Researcher: The target is a baseplate protein J-like domain-containing protein, and the binder is a 73-residue minibinder.

Target sequence: MANELYLGDAVRNVALGLRVEKTLASLATADMFTVTGECLITLLYGIVTGVGDGGATTIAINEKADSVPICAATTVTSDAVGEVYWVQGDPDLILNGTGQVPVLKIAALLSAFQHSPFIMDGQTGLTIELTQTGDDATHAVKWVLFYIPLEDGANIVAA

Starting binder: MRDMQIFIDIDKDGDALVKFELEGVSMSAMLKKENYSEAELMLKVLMLAQIFLDRDGFDNPDEIIGIIHYKKH

Structure prediction before any mutation:
Amino acid sequence: MANELYLGDAVRNVALGLRVEKTLASLATADMFTVTGECLITLLYGIVTGVGDGGATTIAINEKADSVPICAATTVTSDAVGEVYWVQGDPDLILNGTGQVPVLKIAALLSAFQHSPFIMDGQTGLTIELTQTGDDATHAVKWVLFYIPLEDGANIVAA
Amino acid sequence: MRDMQIFIDIDKDGDALVKFELEGVSMSAMLKKENYSEAELMLKVLMLAQIFLDRDGFDNPDEIIGIIHYKKH
């Protein structure tokens, strides 16, 4: 198959949905996004934009109120600018998915990668939270989320 | 118009190695074997393309066309 792939925003909006982003200037524990109503999250990734200070660091992503994991804790110590973290999702929970699979770092590409969209019901507002164990103060990451609202009034915004 | 080269190599176990090349930069990812329809594979390739272009600062995706080179064992 020798086909062309068009990458214009109109094509991506149909396939991936609405885009939101938030840059965190460090990996310190912080709110990432607020989910209202039922949303299908089609893609969640982070791109390292600032080098860390070398402090030992793991990160996890959770639903904040009940600490429900979206991804497992992942060691990210000293990851370079341009490293990509891609939240994989749980393929057995695609419609109710909270991922327990670690964030896949793109630099470790020789492992087979799984990705499944997952649904979050934010109700009147649910926070997606990044949590850090460790003390890196300078590790900056741009987080990007794509979603499709599944009901009237559903949305995701940066926190 | 800028041509991004996309290489998709399905190995004997059904895993797909996907590589993007544009203007001296590249990214590779391995997609684990699933019962991929062509549409499902193309959606995952679109997701990876989004990540690659975002990571490497290609701000004008409307000016970029992906040229797909597909191989299946």

Where do they meet?

Modeller: The binder's helix lies across a target sheet bearing Tyr45, Val84 and Trp86, with Arg19 and Lys142 nearby. Its fourth strand pairs with the target's N-terminal stretch, around Asn3 to Leu7. All structures and outcomes here are computed, not measured.

Researcher: Is L53F, in the binder's helix, deleterious to binding?

Modeller: No, it is predicted to be advantageous. Leu53 and Phe53 both rest against target Leu7, and the larger ring may fill that space better, though contacts also shift elsewhere. This candidate becomes the template, the design that further mutations are made on.

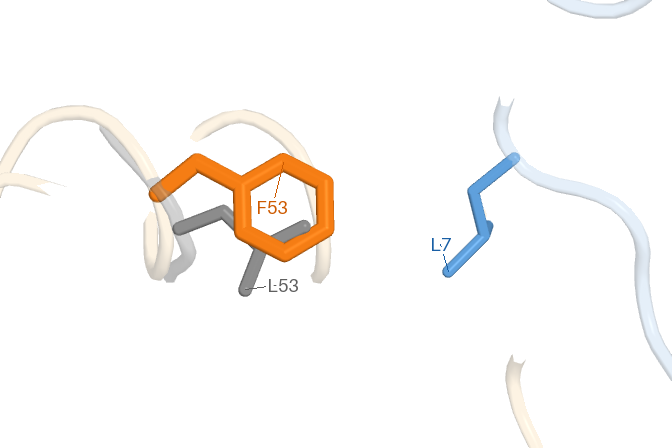
L53F beside target Leu7, with the old side chain gray, the new one orange and target residues blue. Dashes in these pictures mark polar contacts in a single prediction; the description keeps to bonds found in a majority of the models.

Researcher: Do A29V and M47R together tend to improve or spoil binding?

Modeller: They spoil predicted binding badly. Val29, in the third strand, reaches target Phe113. In the helix, Arg47 keeps methionine's contacts with target Leu16, Leu43 and His115 but loses Phe113. A charge probably suits those leucines poorly, though neither mutation is isolated.

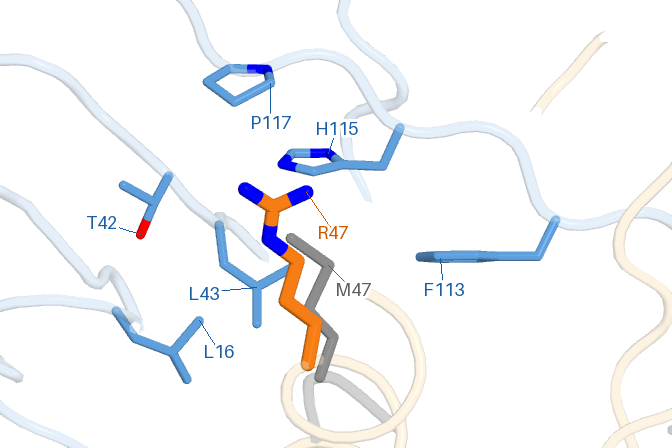
M47R among target Leu16, Leu43, Phe113 and His115.

Researcher: Does M30E with M47R leave binding unchanged?

Modeller: No, predicted binding goes down. Glu30, in the third strand, trades methionine's packing against target Leu110 for extra backbone hydrogen bonds. Arg47 bonds to target His115 but again loses Phe113. The polar gains may not repay the lost hydrophobic contact.

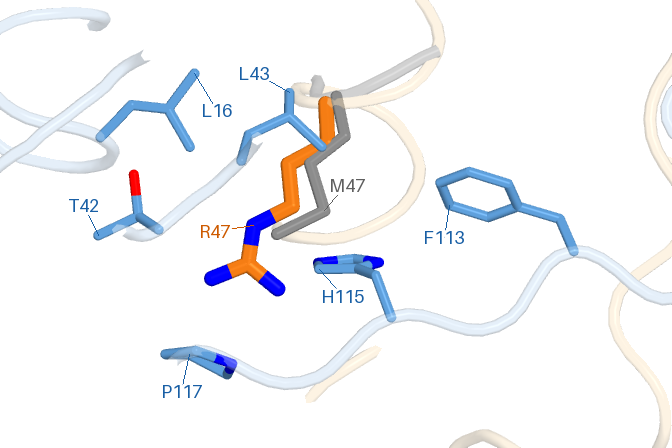
M47R with target Leu16, Leu43, Phe113 and His115.

Researcher: Is F53Y deleterious?

Modeller: Yes, it is predicted to be. Phe53 leans on target Leu7, whereas Tyr53 finds no lasting partner. The added hydroxyl is probably unwelcome in this nonpolar spot.

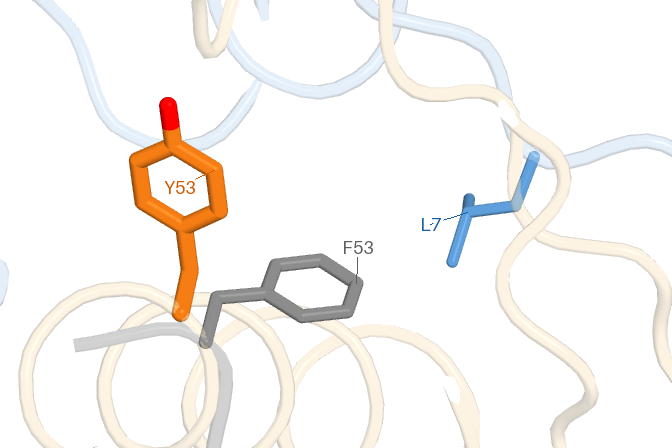
F53Y near target Leu7.

Researcher: Does pairing M47R with P61G improve or spoil binding?

Modeller: It spoils modelled binding severely. Arg47 bonds to target His115 and meets Pro117, but loses Leu16 and Phe113. Binder loop position 61 only grazes the target either way, though glycine may loosen the loop. Either mutation could be responsible.

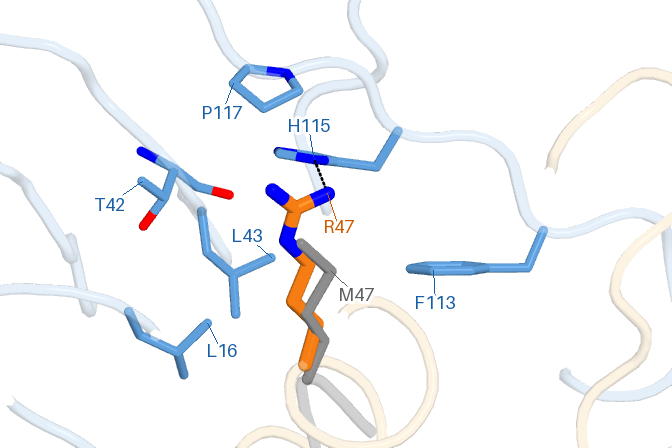
M47R amid target Leu43, His115 and Pro117.

Researcher: Does I64M, in the fourth strand, leave binding unchanged?

Modeller: No, computed binding falls. Met64 keeps isoleucine's contact with target Leu7 and adds a backbone hydrogen bond to it, while binder Asp62 loses touch with target Gly8. These contacts don't clearly explain the drop.

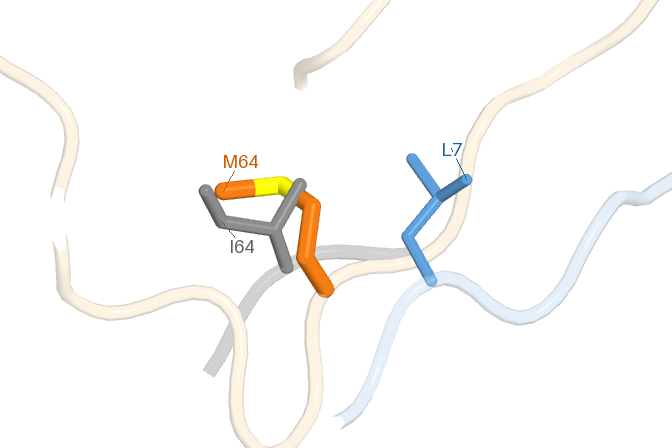
I64M next to target Leu7.

Researcher: Is G66A, in the same strand, deleterious?

Modeller: Yes, strongly so in the prediction. Ala66 retains glycine's backbone bond to target Leu5 and adds contact with Leu7. The methyl group may crowd the paired strands, so an extra contact need not be a gain.

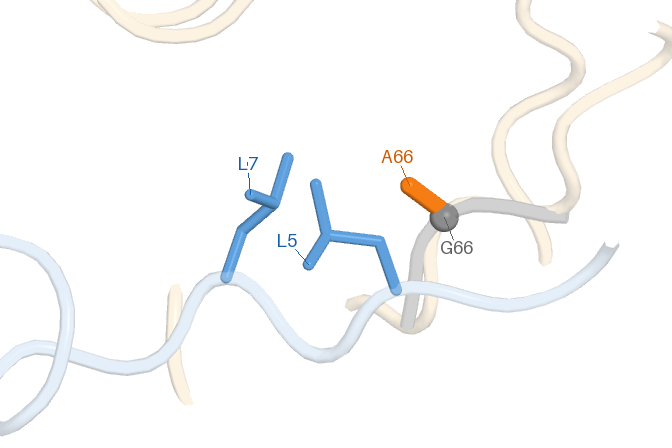
G66A alongside target Leu5 and Leu7.

Researcher: Does R55P tend to improve or spoil binding?

Modeller: It is expected to spoil it greatly. Arg55 lies against target Ile47 and Gly82; with proline, the binder cannot be placed reliably. Proline lacks a backbone amide hydrogen and probably disrupts the helix here.

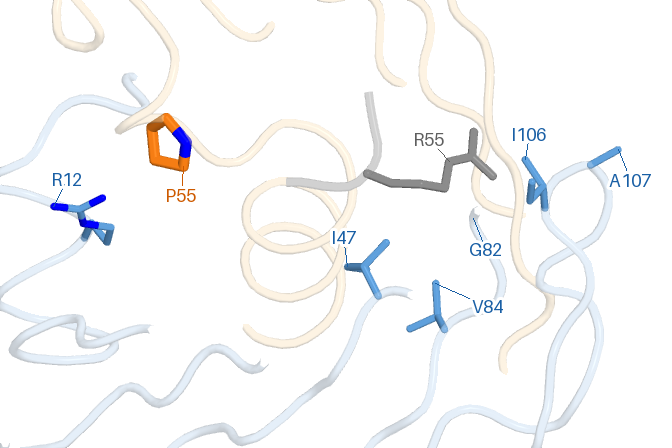
R55P, laid onto the template's pose, near target Ile47, Gly82 and Val84.

Researcher: Do K44W and F53M, both in the helix, leave binding unchanged?

Modeller: No, predicted binding goes up. Lys44 offers a hydrogen bond to the backbone of target His115, whereas Trp44 nestles against target Trp86, Phe113 and His115. Met53 keeps the contact with target Leu7. Joining that aromatic cluster is a plausible benefit, but the credit belongs to the pair, and both enter the template.

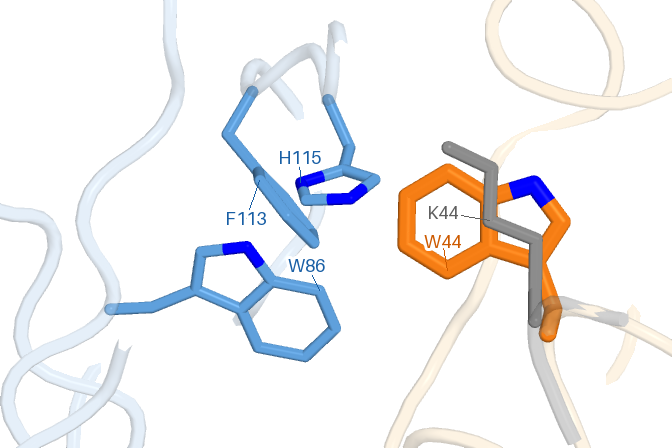
K44W with target Trp86, Phe113 and His115.

Researcher: Is Q50D, in the helix, deleterious?

Modeller: Yes, modelled binding weakens. Gln50 hydrogen-bonds to target Arg12 and the Leu7 backbone. Asp50 forms salt bridges with target Arg12 and Arg19 but loses that backbone bond. The longer, neutral amide may fit better because it can donate hydrogen bonds as well as accept them.

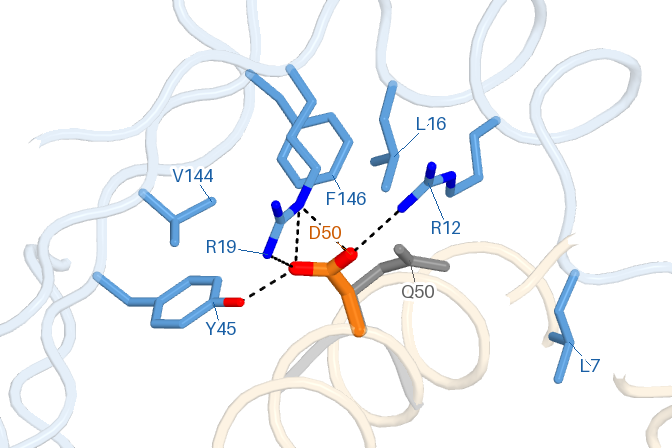
Q50D among target Leu7, Arg12, Arg19 and Tyr45.

Researcher: Does P61G alone improve or spoil binding?

Modeller: It spoils predicted binding badly. Proline's packing against target Gly8 gives way to a backbone hydrogen bond with it. The rigid ring probably holds the binder's loop in a shape that flexible glycine cannot maintain.

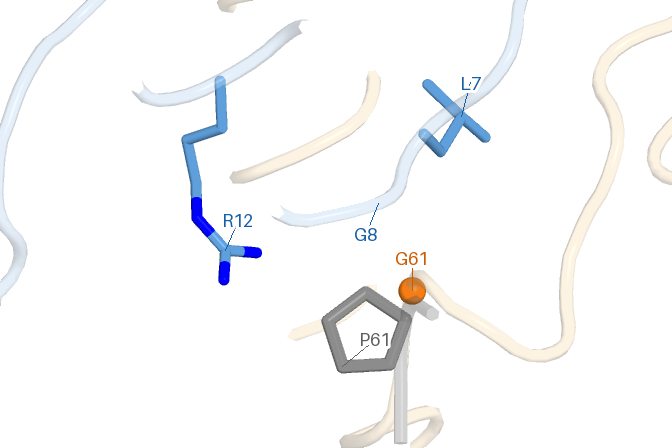
P61G near target Leu7, Gly8 and Arg12.

Researcher: Does D54R leave binding unchanged?

Modeller: No, computed binding drops sharply, and no dependable arrangement emerges. From the helix, Asp54 forms salt bridges with target Arg19 and Lys142 and a hydrogen bond with Tyr45. Arginine would presumably be repelled by those positive partners.

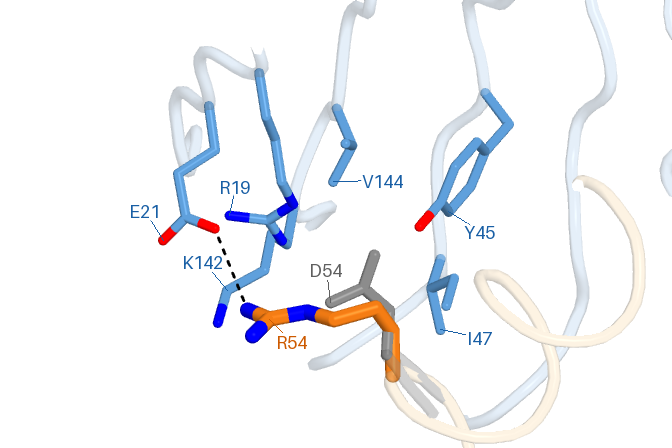
D54R with target Arg19, Glu21, Tyr45 and Lys142.

Researcher: Is E34P with I51E deleterious?

Modeller: Yes, severely in the prediction, which leaves the binder's placement uncertain. Glu34, in a loop, only brushes target Ser111, while Ile51, in the helix, sits on target Tyr45, Val84 and Trp86. Burying a charge there is the likelier problem, although the proline could contribute.

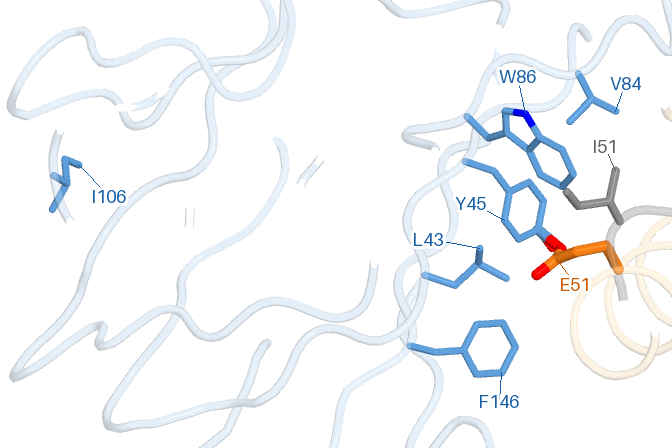
I51E by target Tyr45, Val84 and Trp86.

Researcher: Do L43V and P61F tend to improve or spoil binding?

Modeller: They are expected to spoil it greatly. Val43, in the helix, loses leucine's faint contact with target Ala15 and Leu16. Phe61 meets target Arg19 instead of Gly8. This again fits a loop that needs proline, though the two effects aren't separated.

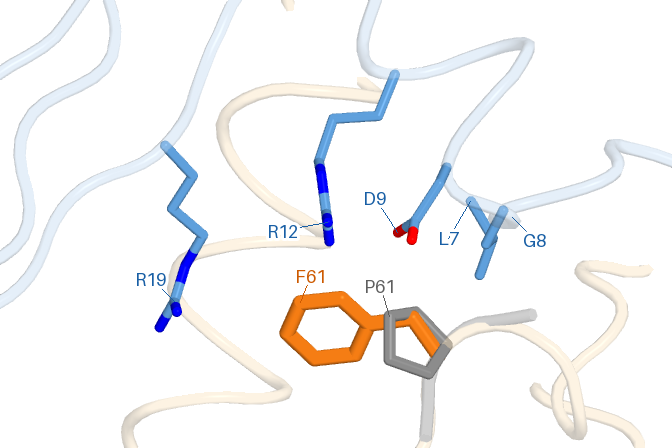
P61F with target Gly8, Arg12 and Arg19.

Researcher: Do L43F and I68Q leave binding unchanged?

Modeller: No, predicted binding declines. Phe43 stays marginal to the interface. Gln68, in the fourth strand, keeps isoleucine's contacts with target Asn3 and adds Leu5, while binder Met47 loses target Leu16. The contacts give no clear cause.

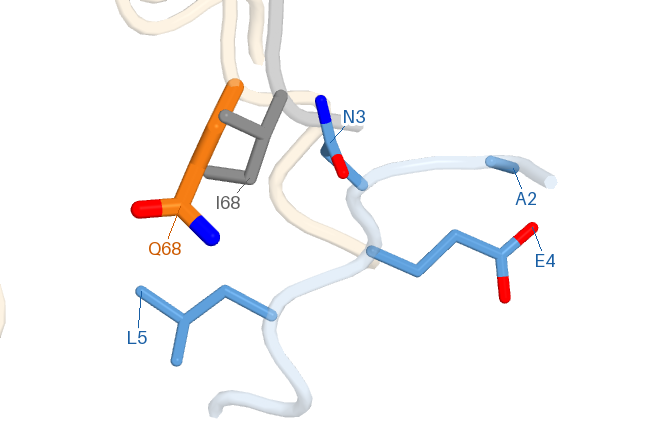
I68Q beside target Asn3, Glu4 and Leu5.

Researcher: Is M30L deleterious?

Modeller: No, it is predicted to be neutral. Met30 skims target Leu110, and Leu30 settles on target Leu109. Either nonpolar side chain seems acceptable at this edge, and the template keeps methionine.

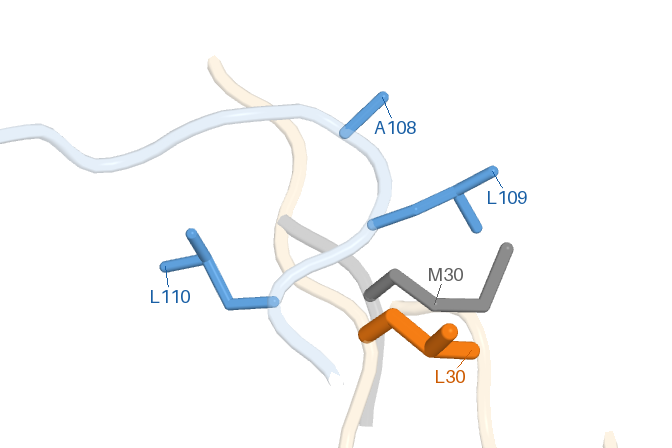
M30L near target Ala108, Leu109 and Leu110.

Researcher: Do V45A and D62M improve or spoil binding?

Modeller: They spoil modelled binding severely. Ala45, in the helix, loses valine's light touch on target Leu5. In the loop, Met62 lies against target Arg12 but gives up aspartate's hydrogen bond to the target Asp9 backbone. Either loss may matter.

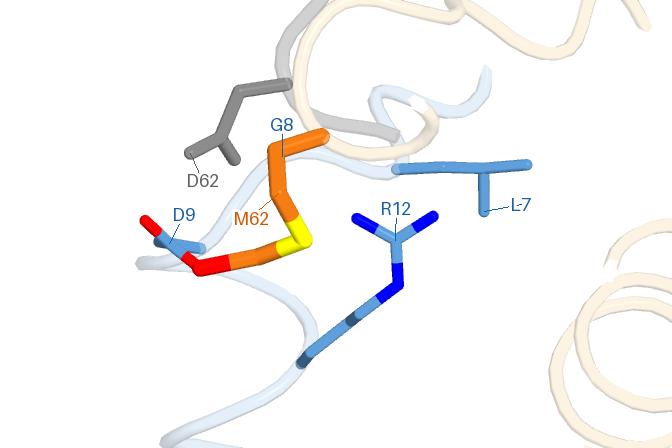
D62M with target Gly8, Asp9 and Arg12.

Researcher: Do D62N and I65N leave binding unchanged?

Modeller: No, predicted binding rises. Asn62 keeps the bond to the backbone of target Asp9 and replaces a like-charge encounter with a hydrogen bond to its side chain. In the fourth strand, Ile65 simply rests on target Glu4 and Tyr6, whereas Asn65 hydrogen-bonds to Glu4 and the Tyr6 backbone. Both mutations join the template.

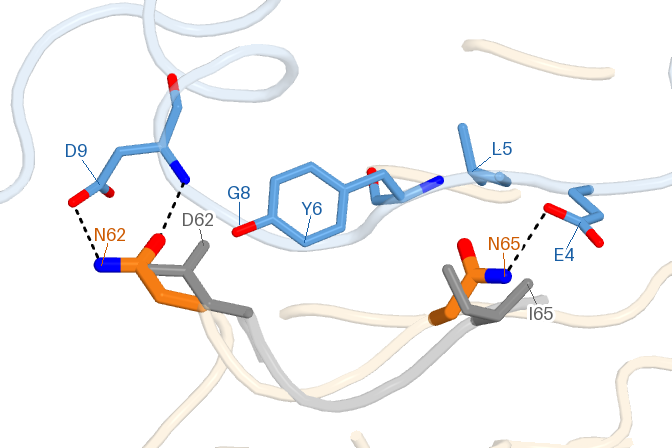
I65N and D62N along target Glu4, Tyr6 and Asp9.

Researcher: Is the reversal N62D deleterious?

Modeller: Yes, predicted binding falls steeply. Asp62 still bonds to the backbone of target Asp9, but loses the side-chain bond and brings two negative charges together again. This isolates Asn62 as important when Asn65 is present, probably because it is both uncharged and able to donate a hydrogen bond.

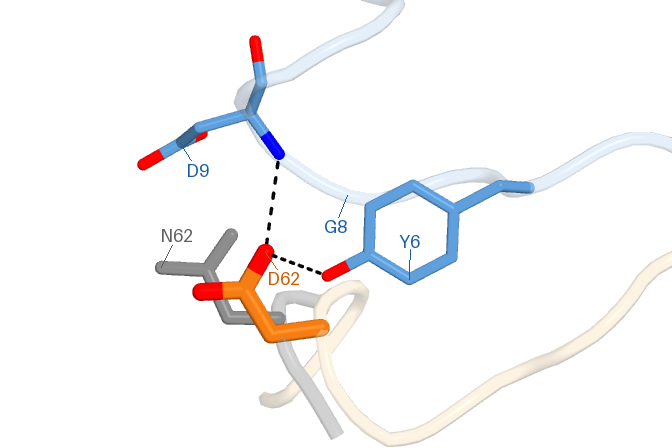
N62D beside target Tyr6, Gly8 and Asp9.

Researcher: Which candidate is best overall?

Modeller: The one carrying K44W, F53M, D62N and I65N, with Met53 standing where the start has leucine. It is predicted to bind far better than the start, with a confidently modelled interface.

Final binder: MRDMQIFIDIDKDGDALVKFELEGVSMSAMLKKENYSEAELMLWVLMLAQIFMDRDGFDNPNEINGIIHYKKH

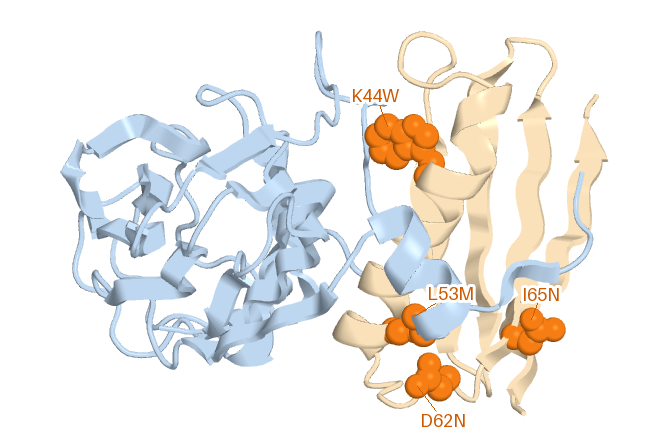
The final complex, with the target pale blue, the binder pale orange and side chains that differ from the start as orange spheres.

Researcher: What does this target want from a binder?

Modeller: The predictions favor a helix with a hydrophobic face: Trp44, Met47 and Ile51 around target Trp86, and a nonpolar residue at 53 against target Leu7. Trp44 and Met53 are supported only as a pair. Beside that face, they favor neutral Gln50 bonding to target Arg12, and negative Asp54 meeting target Arg19 and Lys142.

Along the target's N-terminal stretch, they favor backbone pairing with a small Gly66, a rigid Pro61 in the preceding loop, and Asn62 facing target Asp9. Asn65 bonds to target Glu4, though its own benefit is unproven.

They disfavor reversing the charge at binder position 54, aspartate at 50 or 62, tyrosine at 53, proline at 55, and replacing Pro61, Ile64 or Gly66 with the residues tried. Charges at 47 and 51 also look unfavorable, on the evidence of paired mutations only.